# Side-chain changes in an antibody Fv directed at a Megasphaera glycosyltransferase

The target was a glycosyltransferase family 2 protein from Megasphaera.

Target sequence: MNSIELSVITPAYNAGKTIGCCLDSLLQSVQQAPVESICVDDGSKDDTWDILQSYSKKYDCLRVFHKENGGVGSARSLGLSQANGNYVA

Starting Fv, numbered sequentially along each chain: VH: QVQLQQPGAELVRPGASVKLSCKASGYTFTNSFMNWFKQRPDQGLEWIGRIYIAIDYIHYNQKFKDKAILTVDRSSSTAYMQLSSLTSEDSAVYYCTRINPWSETAYAFDYWGQGTSVTVSS VL: DVVMTQTPLSLPVSLGDQASISCRSSQTLLDDDGNNELHWYLQKPGQSPKLLIYKASNRFSGVPDRFSGSGSGTDFTLKISRVEAEDLGVYFCSQDLGKEATFGGGTKLEIK

Computed backbone of the complex, before any changes:
Amino acid sequence: MNSIELSVITPAYNAGKTIGCCLDSLLQSVQQAPVESICVDDGSKDDTWDILQSYSKKYDCLRVFHKENGGVGSARSLGLSQANGNYVA
Amino acid sequence: QVQLQQPGAELVRPGASVKLSCKASGYTFTNSFMNWFKQRPDQGLEWIGRIYIAIDYIHYNQKFKDKAILTVDRSSSTAYMQLSSLTSEDSAVYYCTRINPWSETAYAFDYWGQGTSVTVSS
Amino acid sequence: DVVMTQTPLSLPVSLGDQASISCRSSQTLLDDDGNNELHWYLQKPGQSPKLLIYKASNRFSGVPDRFSGSGSGTDFTLKISRVEAEDLGVYFCSQDLGKEATFGGGTKLEIK
Repeated sequence: MNSIELSVITPAYNAGKTIGCCLDSLLQSVQQAPVESICVDDGSKDDTWDILQSYSKKYDCLRVFHKENGGVGSARSLGLSQANGNYVA
Repeated sequence: QVQLQQPGAELVRPGASVKLSCKASGYTFTNSFMNWFKQRPDQGLEWIGRIYIAIDYIHYNQKFKDKAILTVDRSSSTAYMQLSSLTSEDSAVYYCTRINPWSETAYAFDYWGQGTSVTVSS
Repeated sequence: DVVMTQTPLSLPVSLGDQASISCRSSQTLLDDDGNNELHWYLQKPGQSPKLLIYKASNRFSGVPDRFSGSGSGTDFTLKISRVEAEDLGVYFCSQDLGKEATFGGGTKLEIK
């Protein structure tokens, strides 16, 4: 199994109106590369988590996680702990 | 010019189903939400649900979860809402309207169809 | 659910009058980006709603400058500086914070 070179970590909080636009662009650009995308929902109160789950079912390169709200740093830390890439961004 | 085209009227019998259409033109259909509303005479607007077309993500108002089914046909840029088990309470004008998250209006409903008047009569 | 309450329910005016319509929400509509997700629509008789004001104070394309919106958080106002015959109809406020949309009950602007 060739390894993932890059893990891209994206924290999200109450981003339901914009996360689709963001992921549509990102996932097109990384689908053909040794890149995983990791999105961490930081306890959103809107549809953010539900939309992320719908995306992860469609895109194998996207992994999604959910936690109680704790701020961007805590969301990045969870994403980092889940990353499989040689490098992280 | 953004347009949302809906049929003007549907006459249906109680207990039947109806599938309402909303044909979009003048914008990128897949990068948007399509929303549906119900309006009975002299009443406000009730939100039925929305579909984010790129991934078929649907959020229903709980009141309508067992009444409405939202679907899309991307090849014809057409959104559909099927209403089931129709009663006189379902007689209303039904609107489609969009949210374009790429525009400055974001989560406002900037363009509306002209509405389909559904009449449920025996 | 976010409840939207409009006052008054009916607003009779003479042409040329100022008009003011209030909208109150049960929760703050200020989102994390600093925008108030409160929008105003006009539904003329026999027509679909038309967007007038988005994000509390921004006029949509083609809306005359006699329409202005103001307010923040839970209390919002739509003002018409000089009412014209084409302004008659039902005005709605709405909210959508990315979960469910709700509309106010409407305010009918009509001639005395």

None of these binders was made or assayed; all structures and binding effects are predictions.

1. Heavy-chain N31K+F33M replaced Asn31 and Phe33, which only grazed target Asp24 and Gly16, respectively. When these changes entered the binder, predicted affinity fell, and the starting design remained the parent. The variant could not be placed reliably on the target, so its contacts offered no explanation.

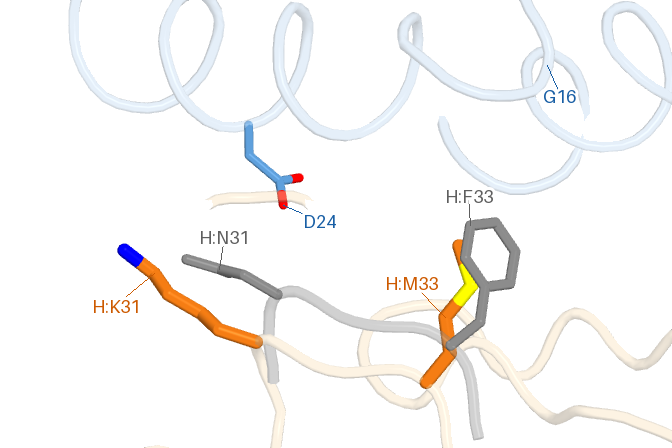
Heavy-chain N31K+F33M, with old side chains gray, new ones orange, and target Gly16 and Asp24 blue. Here and below, any dashes link polar atoms that lie close in one sampled model; only those that persist from model to model count as bonds in the text.

2. Heavy-chain Y52F+I55V altered Tyr52, which lay against target Gly20 and hydrogen-bonded to Asp24, and Ile55, which touched target Ser54 and Tyr55. The computed effect was to leave affinity about unchanged, and the parent was kept. Phe52 met target Gly20, Ile51 and Tyr55, while Val55 retained the isoleucine's partners. Added nonpolar contact may have offset the lost hydrogen bond.

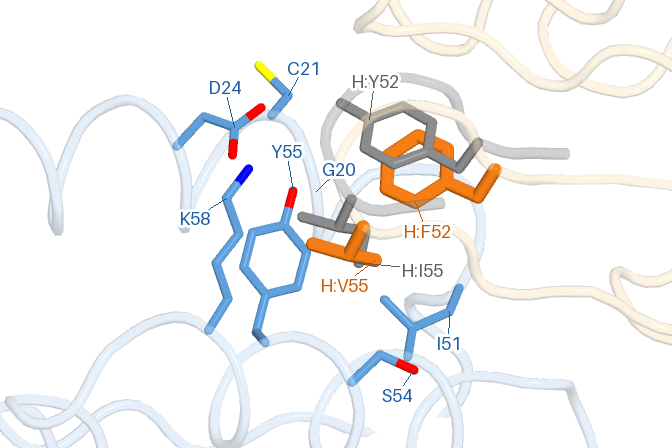
Heavy-chain Y52F+I55V with target Gly20, Asp24, Ile51, Ser54 and Tyr55.

3. Light-chain D96N+K99Y replaced Asp96, which had no stable contact, and Lys99, which skimmed target Lys45, Asp46 and Asp47. Modelling estimated that the pair boosted binding, and this variant became the parent. Tyr99 rested against that loop and hydrogen-bonded to the target's Asp46 backbone, while the Asn96 backbone bonded to target Lys17. Target Asp47 exchanged its contacts with heavy-chain His59 for a salt bridge to heavy-chain Arg50. Better coverage of the loop plausibly helped, although neither change was isolated.

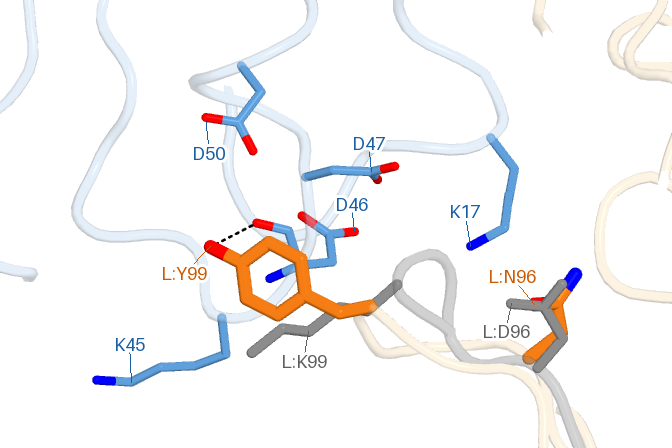
Light-chain D96N+K99Y with target Lys17, Lys45, Asp46 and Asp47.

4. Heavy-chain Y52S accompanied light-chain G98L+Y99L. Tyr52 had engaged target Gly20, Cys21 and Asp24, Gly98 had brushed target Lys17 and Asp46, and Tyr99 had covered the target's Asp46 loop. The combination was expected to lower affinity sharply and was discarded. No dependable binding geometry emerged; losing the aromatic rings or crowding the glycine site could have been responsible.

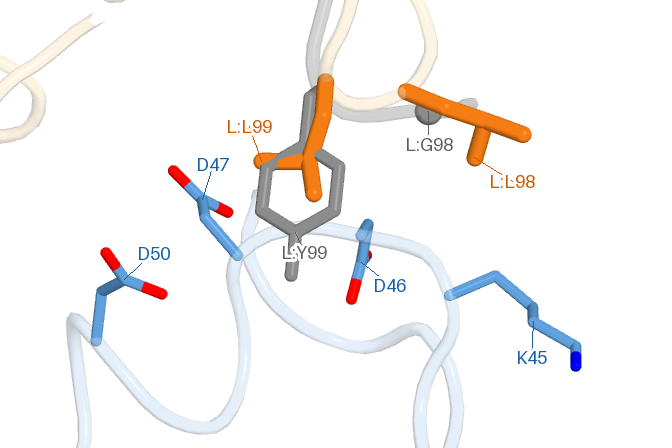
Light-chain G98L+Y99L with target Lys45, Asp46, Asp47 and Asp50.

5. Heavy-chain F33Y+Y57F added a hydroxyl to Phe33, now against target Lys17, and removed one from Tyr57, which hydrogen-bonded to target Asp47 and lay across Asp47, Asp50 and Ile51. Relative to the parent, which was retained, this made a far poorer predicted binder. Its placement was uncertain, but phenylalanine cannot supply the bond to Asp47, suggesting one cause.

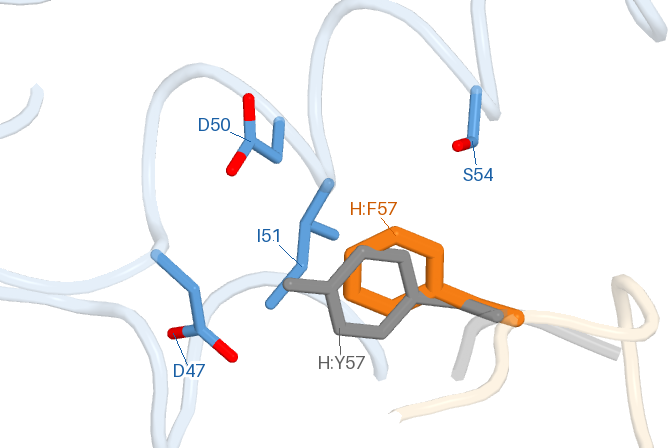
Heavy-chain Y57F with target Asp47, Asp50, Ile51 and Ser54.

6. Heavy-chain Y57T+A106G shortened the same tyrosine and trimmed Ala106, which lightly touched target Lys17 and Thr18. In the predictions, the variant looked like a large step backward and was dropped. No reliable complex was obtained. Threonine retains a hydroxyl but probably lacked the reach and surface of the ring.

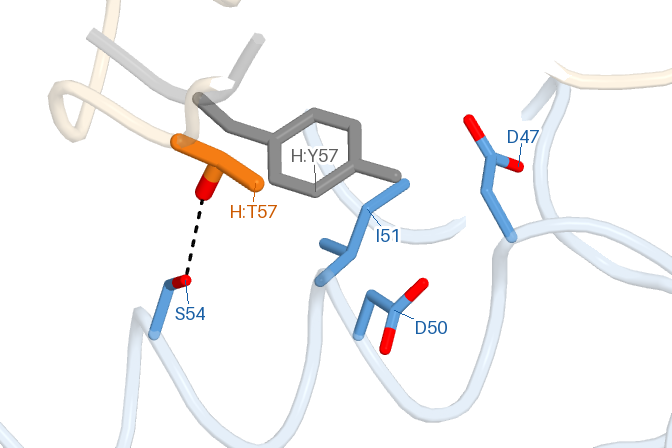
Heavy-chain Y57T with target Asp47, Asp50 and Ile51.

7. Heavy-chain Y57F, again removing the hydroxyl bonded to target Asp47, was paired with light-chain L97E, at a leucine that grazed target Lys17 and Asp46. With both introduced, predicted affinity fell steeply, and the parent stood. The binding geometry was unresolved. A new carboxylate near the acidic loop may have compounded the missing bond.

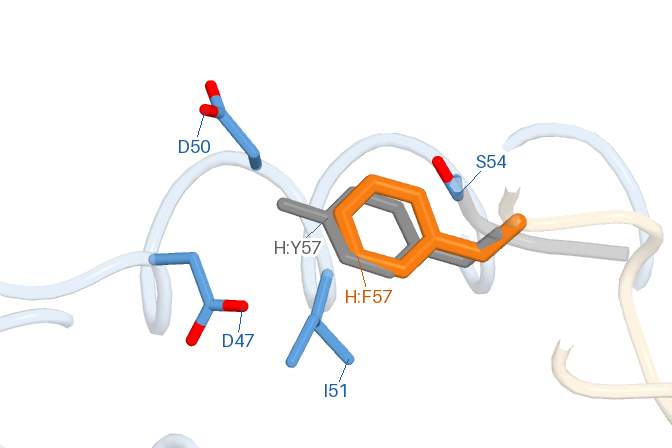
Heavy-chain Y57F beside target Asp47, Asp50 and Ile51.

8. Heavy-chain Y57F, at the same Asp47 contact, was joined by light-chain N96Y, at a residue whose backbone bonded to target Lys17. Their computed effect was a large loss of affinity, and neither was kept. Again no trustworthy placement emerged. The recurring losses implicated heavy-chain Tyr57, although it was never changed alone.

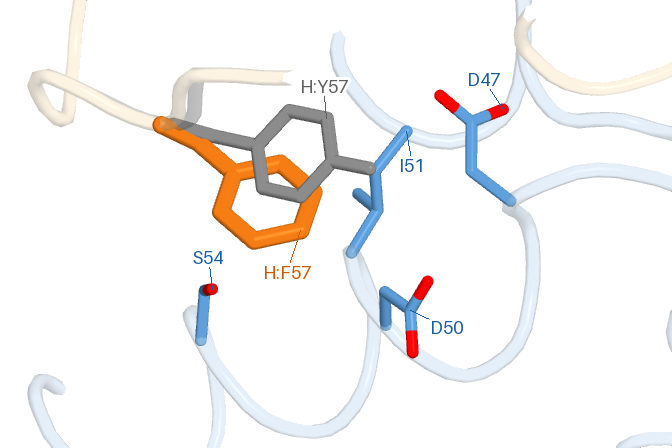
Heavy-chain Y57F, laid onto the parent's pose, with target Asp47, Asp50 and Ile51.

9. Heavy-chain A54E+P101G replaced Ala54, marginally in contact with target Asp24, and Pro101, which rested on target Cys21. Modelling estimated a large boost in binding, making this the new parent. Glu54 formed a salt bridge and a backbone hydrogen bond with target Lys58 and also bonded to target Tyr59, apparently outweighing its proximity to the like-charged Asp24. Gly101 made only glancing contact but may have let its loop settle, since heavy-chain Trp102 now reached target Ser25. The two contributions could not be separated.

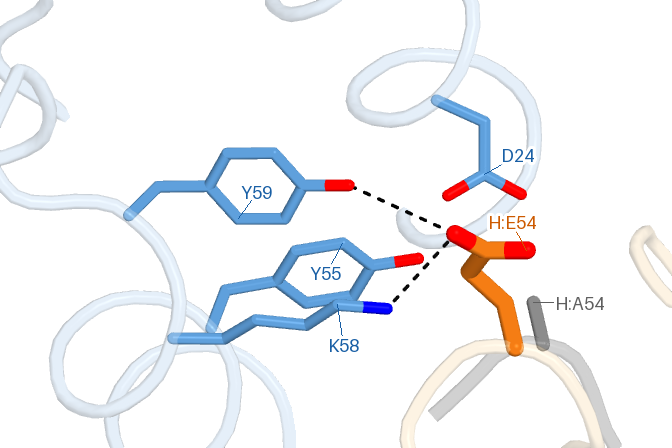
Heavy-chain A54E with target Asp24, Tyr55, Lys58 and Tyr59.

10. Heavy-chain I55V+W102S came with light-chain E100D. Ile55 had touched target Tyr55, Trp102 had covered target Cys21 and Ser25, and Glu100 had no persistent contact. The set was expected to raise affinity and was carried forward. Val55 met target Ser54 and Tyr55, Ser102 retained target Cys21, and Asp100 remained unengaged. Heavy-chain Phe33 gained contact with target Ile51, as did heavy-chain Tyr52 and Glu54 with target Tyr55, suggesting that smaller side chains allowed closer seating against that helix.

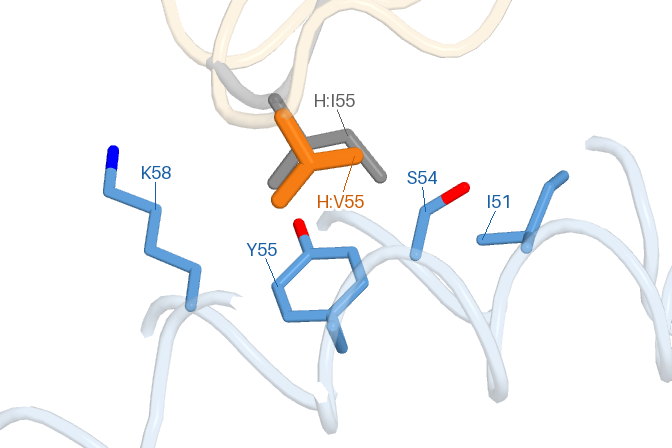
Heavy-chain I55V with target Ile51, Ser54, Tyr55 and Lys58.

11. Heavy-chain N31I+G101K altered Asn31, now hydrogen-bonded to target Asp24, and Gly101, which skirted target Lys17, Thr18 and Cys21. Relative to the parent, the result was a much poorer predicted binder and was set aside. Ile31 touched target Asp24 without bonding. Lys101 met target Cys21, which lost its contacts with heavy-chain Tyr52 and Ser102. Both the missing polar bond and crowding by lysine were plausible causes.

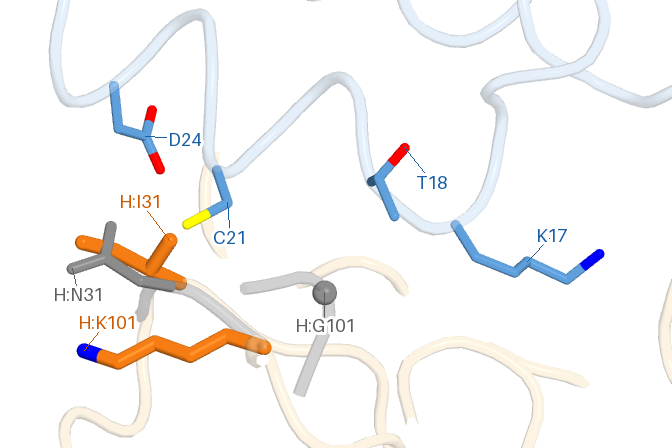
Heavy-chain N31I+G101K with target Lys17, Thr18, Cys21 and Asp24.

12. Heavy-chain G101D+Y107V was combined with light-chain Y99I. Besides the lightly engaged glycine, this replaced Tyr107, which lay along target Lys17 and bonded to the Asn14 backbone, and Tyr99, which bonded to target Asp50 and the Asp46 backbone. The modelled variant looked like a major setback and was not retained. Asp101 gained contacts with target Thr18 and Cys21, but Val107 and Ile99 merely touched target Lys17 and Asp46, respectively. Losing the tyrosines' hydrogen bonds probably outweighed any gain.

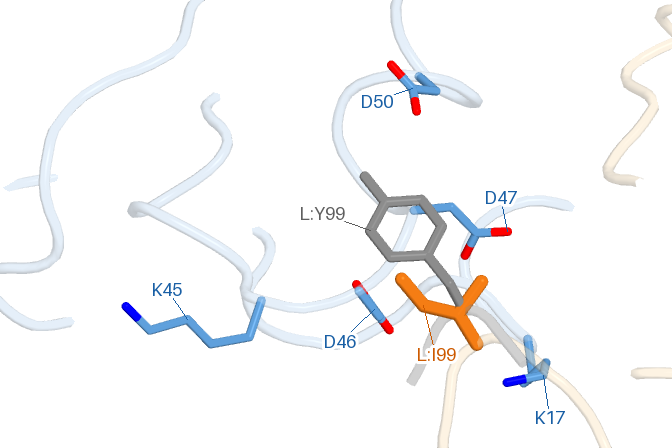
Light-chain Y99I with target Asp46, Asp47 and Asp50.

13. Heavy-chain F33Y and light-chain Y99W exchanged aromatics: Phe33 had contacted target Lys17 and Ile51, and Tyr99 target Asp46, Asp47 and Asp50. When both were introduced, predicted affinity fell, so the parent remained. Tyr33 bonded to the target's Gly16 backbone but left Ile51, while Trp99 covered target Asp46 and Asp47 without hydrogen bonds. Aromatic bulk alone seemed insufficient.

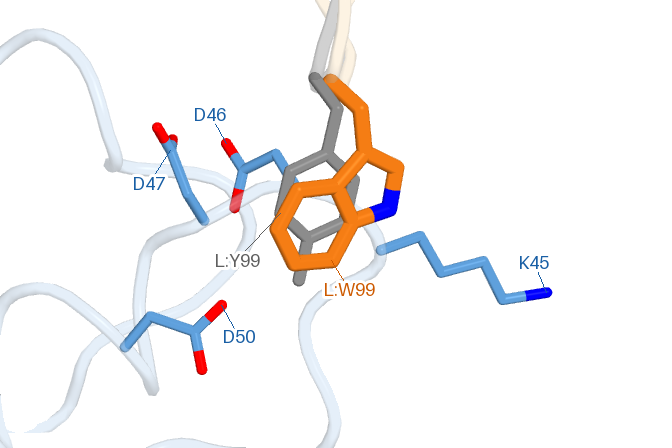
Light-chain Y99W with target Lys45, Asp46, Asp47 and Asp50.

14. Heavy-chain F33T removed the ring touching target Lys17 and Ile51, while light-chain N96Y+L97H replaced Asn96, backbone-bonded to target Lys17, and the peripheral Leu97. The computed effect was a steep drop in affinity, and the variant was discarded. Thr33 and Tyr96 made no lasting contact, His97 only brushed target Asp46, and heavy-chain Asn31 lost target Asp24. These scattered losses suggested a shifted interface.

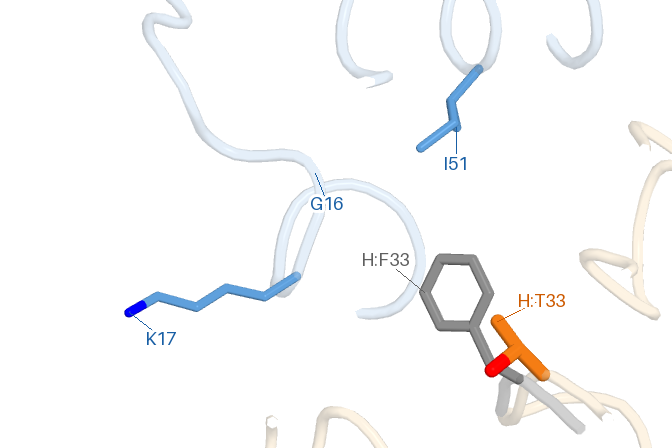
Heavy-chain F33T with target Gly16, Lys17 and Ile51.

15. Heavy-chain R50I and light-chain Y99L replaced Arg50, salt-bridged to target Asp47 though close to Lys17, and Tyr99, bonded to target Asp46 and Asp50. Modelling estimated greatly diminished binding, leaving the parent in place. Ile50 had no stable partner, and Leu99 touched target Lys17 and Asp47 without bonding. Relieving repulsion from Lys17 apparently could not repay the polar interactions lost at the acidic patch.

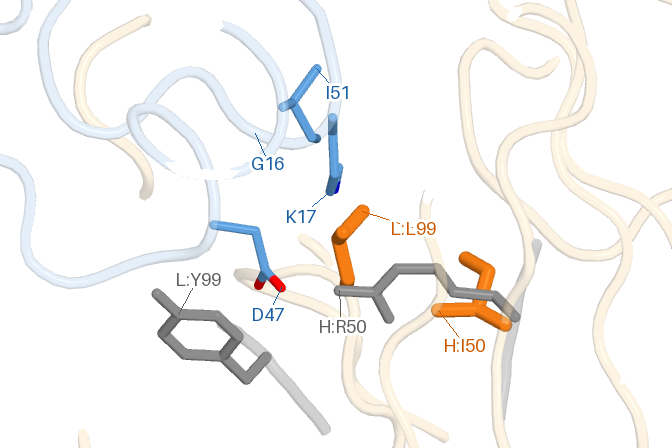
Heavy-chain R50I and light-chain Y99L, with the parent laid onto the new pose, beside target Lys17 and Asp47.

16. Heavy-chain E54P replaced the glutamate linked to target Lys58 and Tyr59, and light-chain L97I altered a leucine that grazed target Lys17 and Asp46. By prediction, this variant looked like a step backward and was not adopted. Ile97 remained peripheral. Pro54 kept the backbone bond to target Lys58 but lost the salt bridge and the bond to Tyr59, the likelier source of the decline.

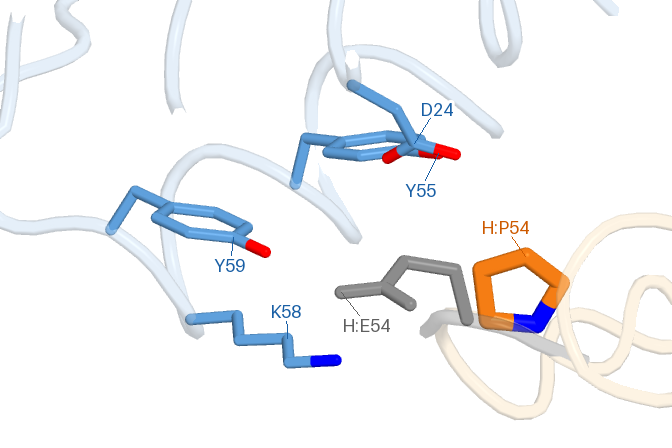
Heavy-chain E54P with target Asp24, Tyr55, Lys58 and Tyr59.

The best design was variant 10, carrying heavy-chain A54E+I55V+P101G+W102S and light-chain D96N+K99Y+E100D. It was predicted to bind far better than the starting Fv, with a confidently modelled interface.

Final sequence: VH: QVQLQQPGAELVRPGASVKLSCKASGYTFTNSFMNWFKQRPDQGLEWIGRIYIEVDYIHYNQKFKDKAILTVDRSSSTAYMQLSSLTSEDSAVYYCTRINGSSETAYAFDYWGQGTSVTVSS VL: DVVMTQTPLSLPVSLGDQASISCRSSQTLLDDDGNNELHWYLQKPGQSPKLLIYKASNRFSGVPDRFSGSGSGTDFTLKISRVEAEDLGVYFCSQNLGYDATFGGGTKLEIK

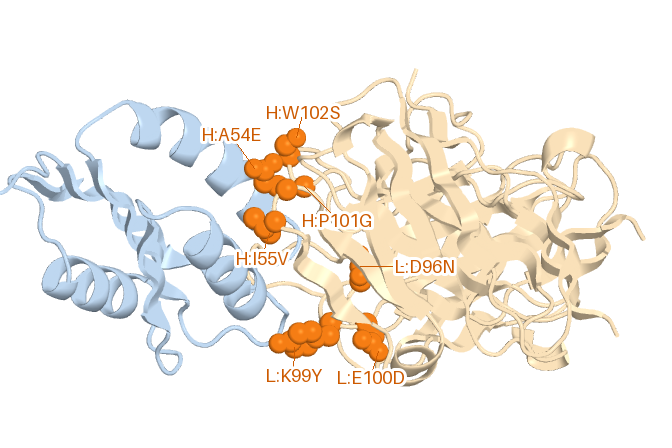
The final complex, with the target pale blue, the binder pale orange, and side chains differing from the start as orange spheres.

The predictions favored hydrogen-bonding tyrosines at heavy-chain 57 and light-chain 99, together with heavy-chain Arg50, against the target's acidic Asp46, Asp47 and Asp50. Along the helices, they favored heavy-chain Glu54 facing target Lys58 and Tyr59, polar heavy-chain Asn31 beside target Asp24, and aromatic rings at heavy-chain 33 and 52. Heavy-chain Tyr107 and light-chain Asp32 held target Asn14, while the backbone at light-chain 96 and 98 held target Lys17. Small residues appeared to suit heavy-chain 55, 101 and 102. Because changes always came in groups, these preferences remain inferences, but the predictions argued against stripping hydroxyls at the acidic patch, replacing salt-bridging residues with nonpolar ones, and enlarging the glycines at heavy-chain 101 and light-chain 98.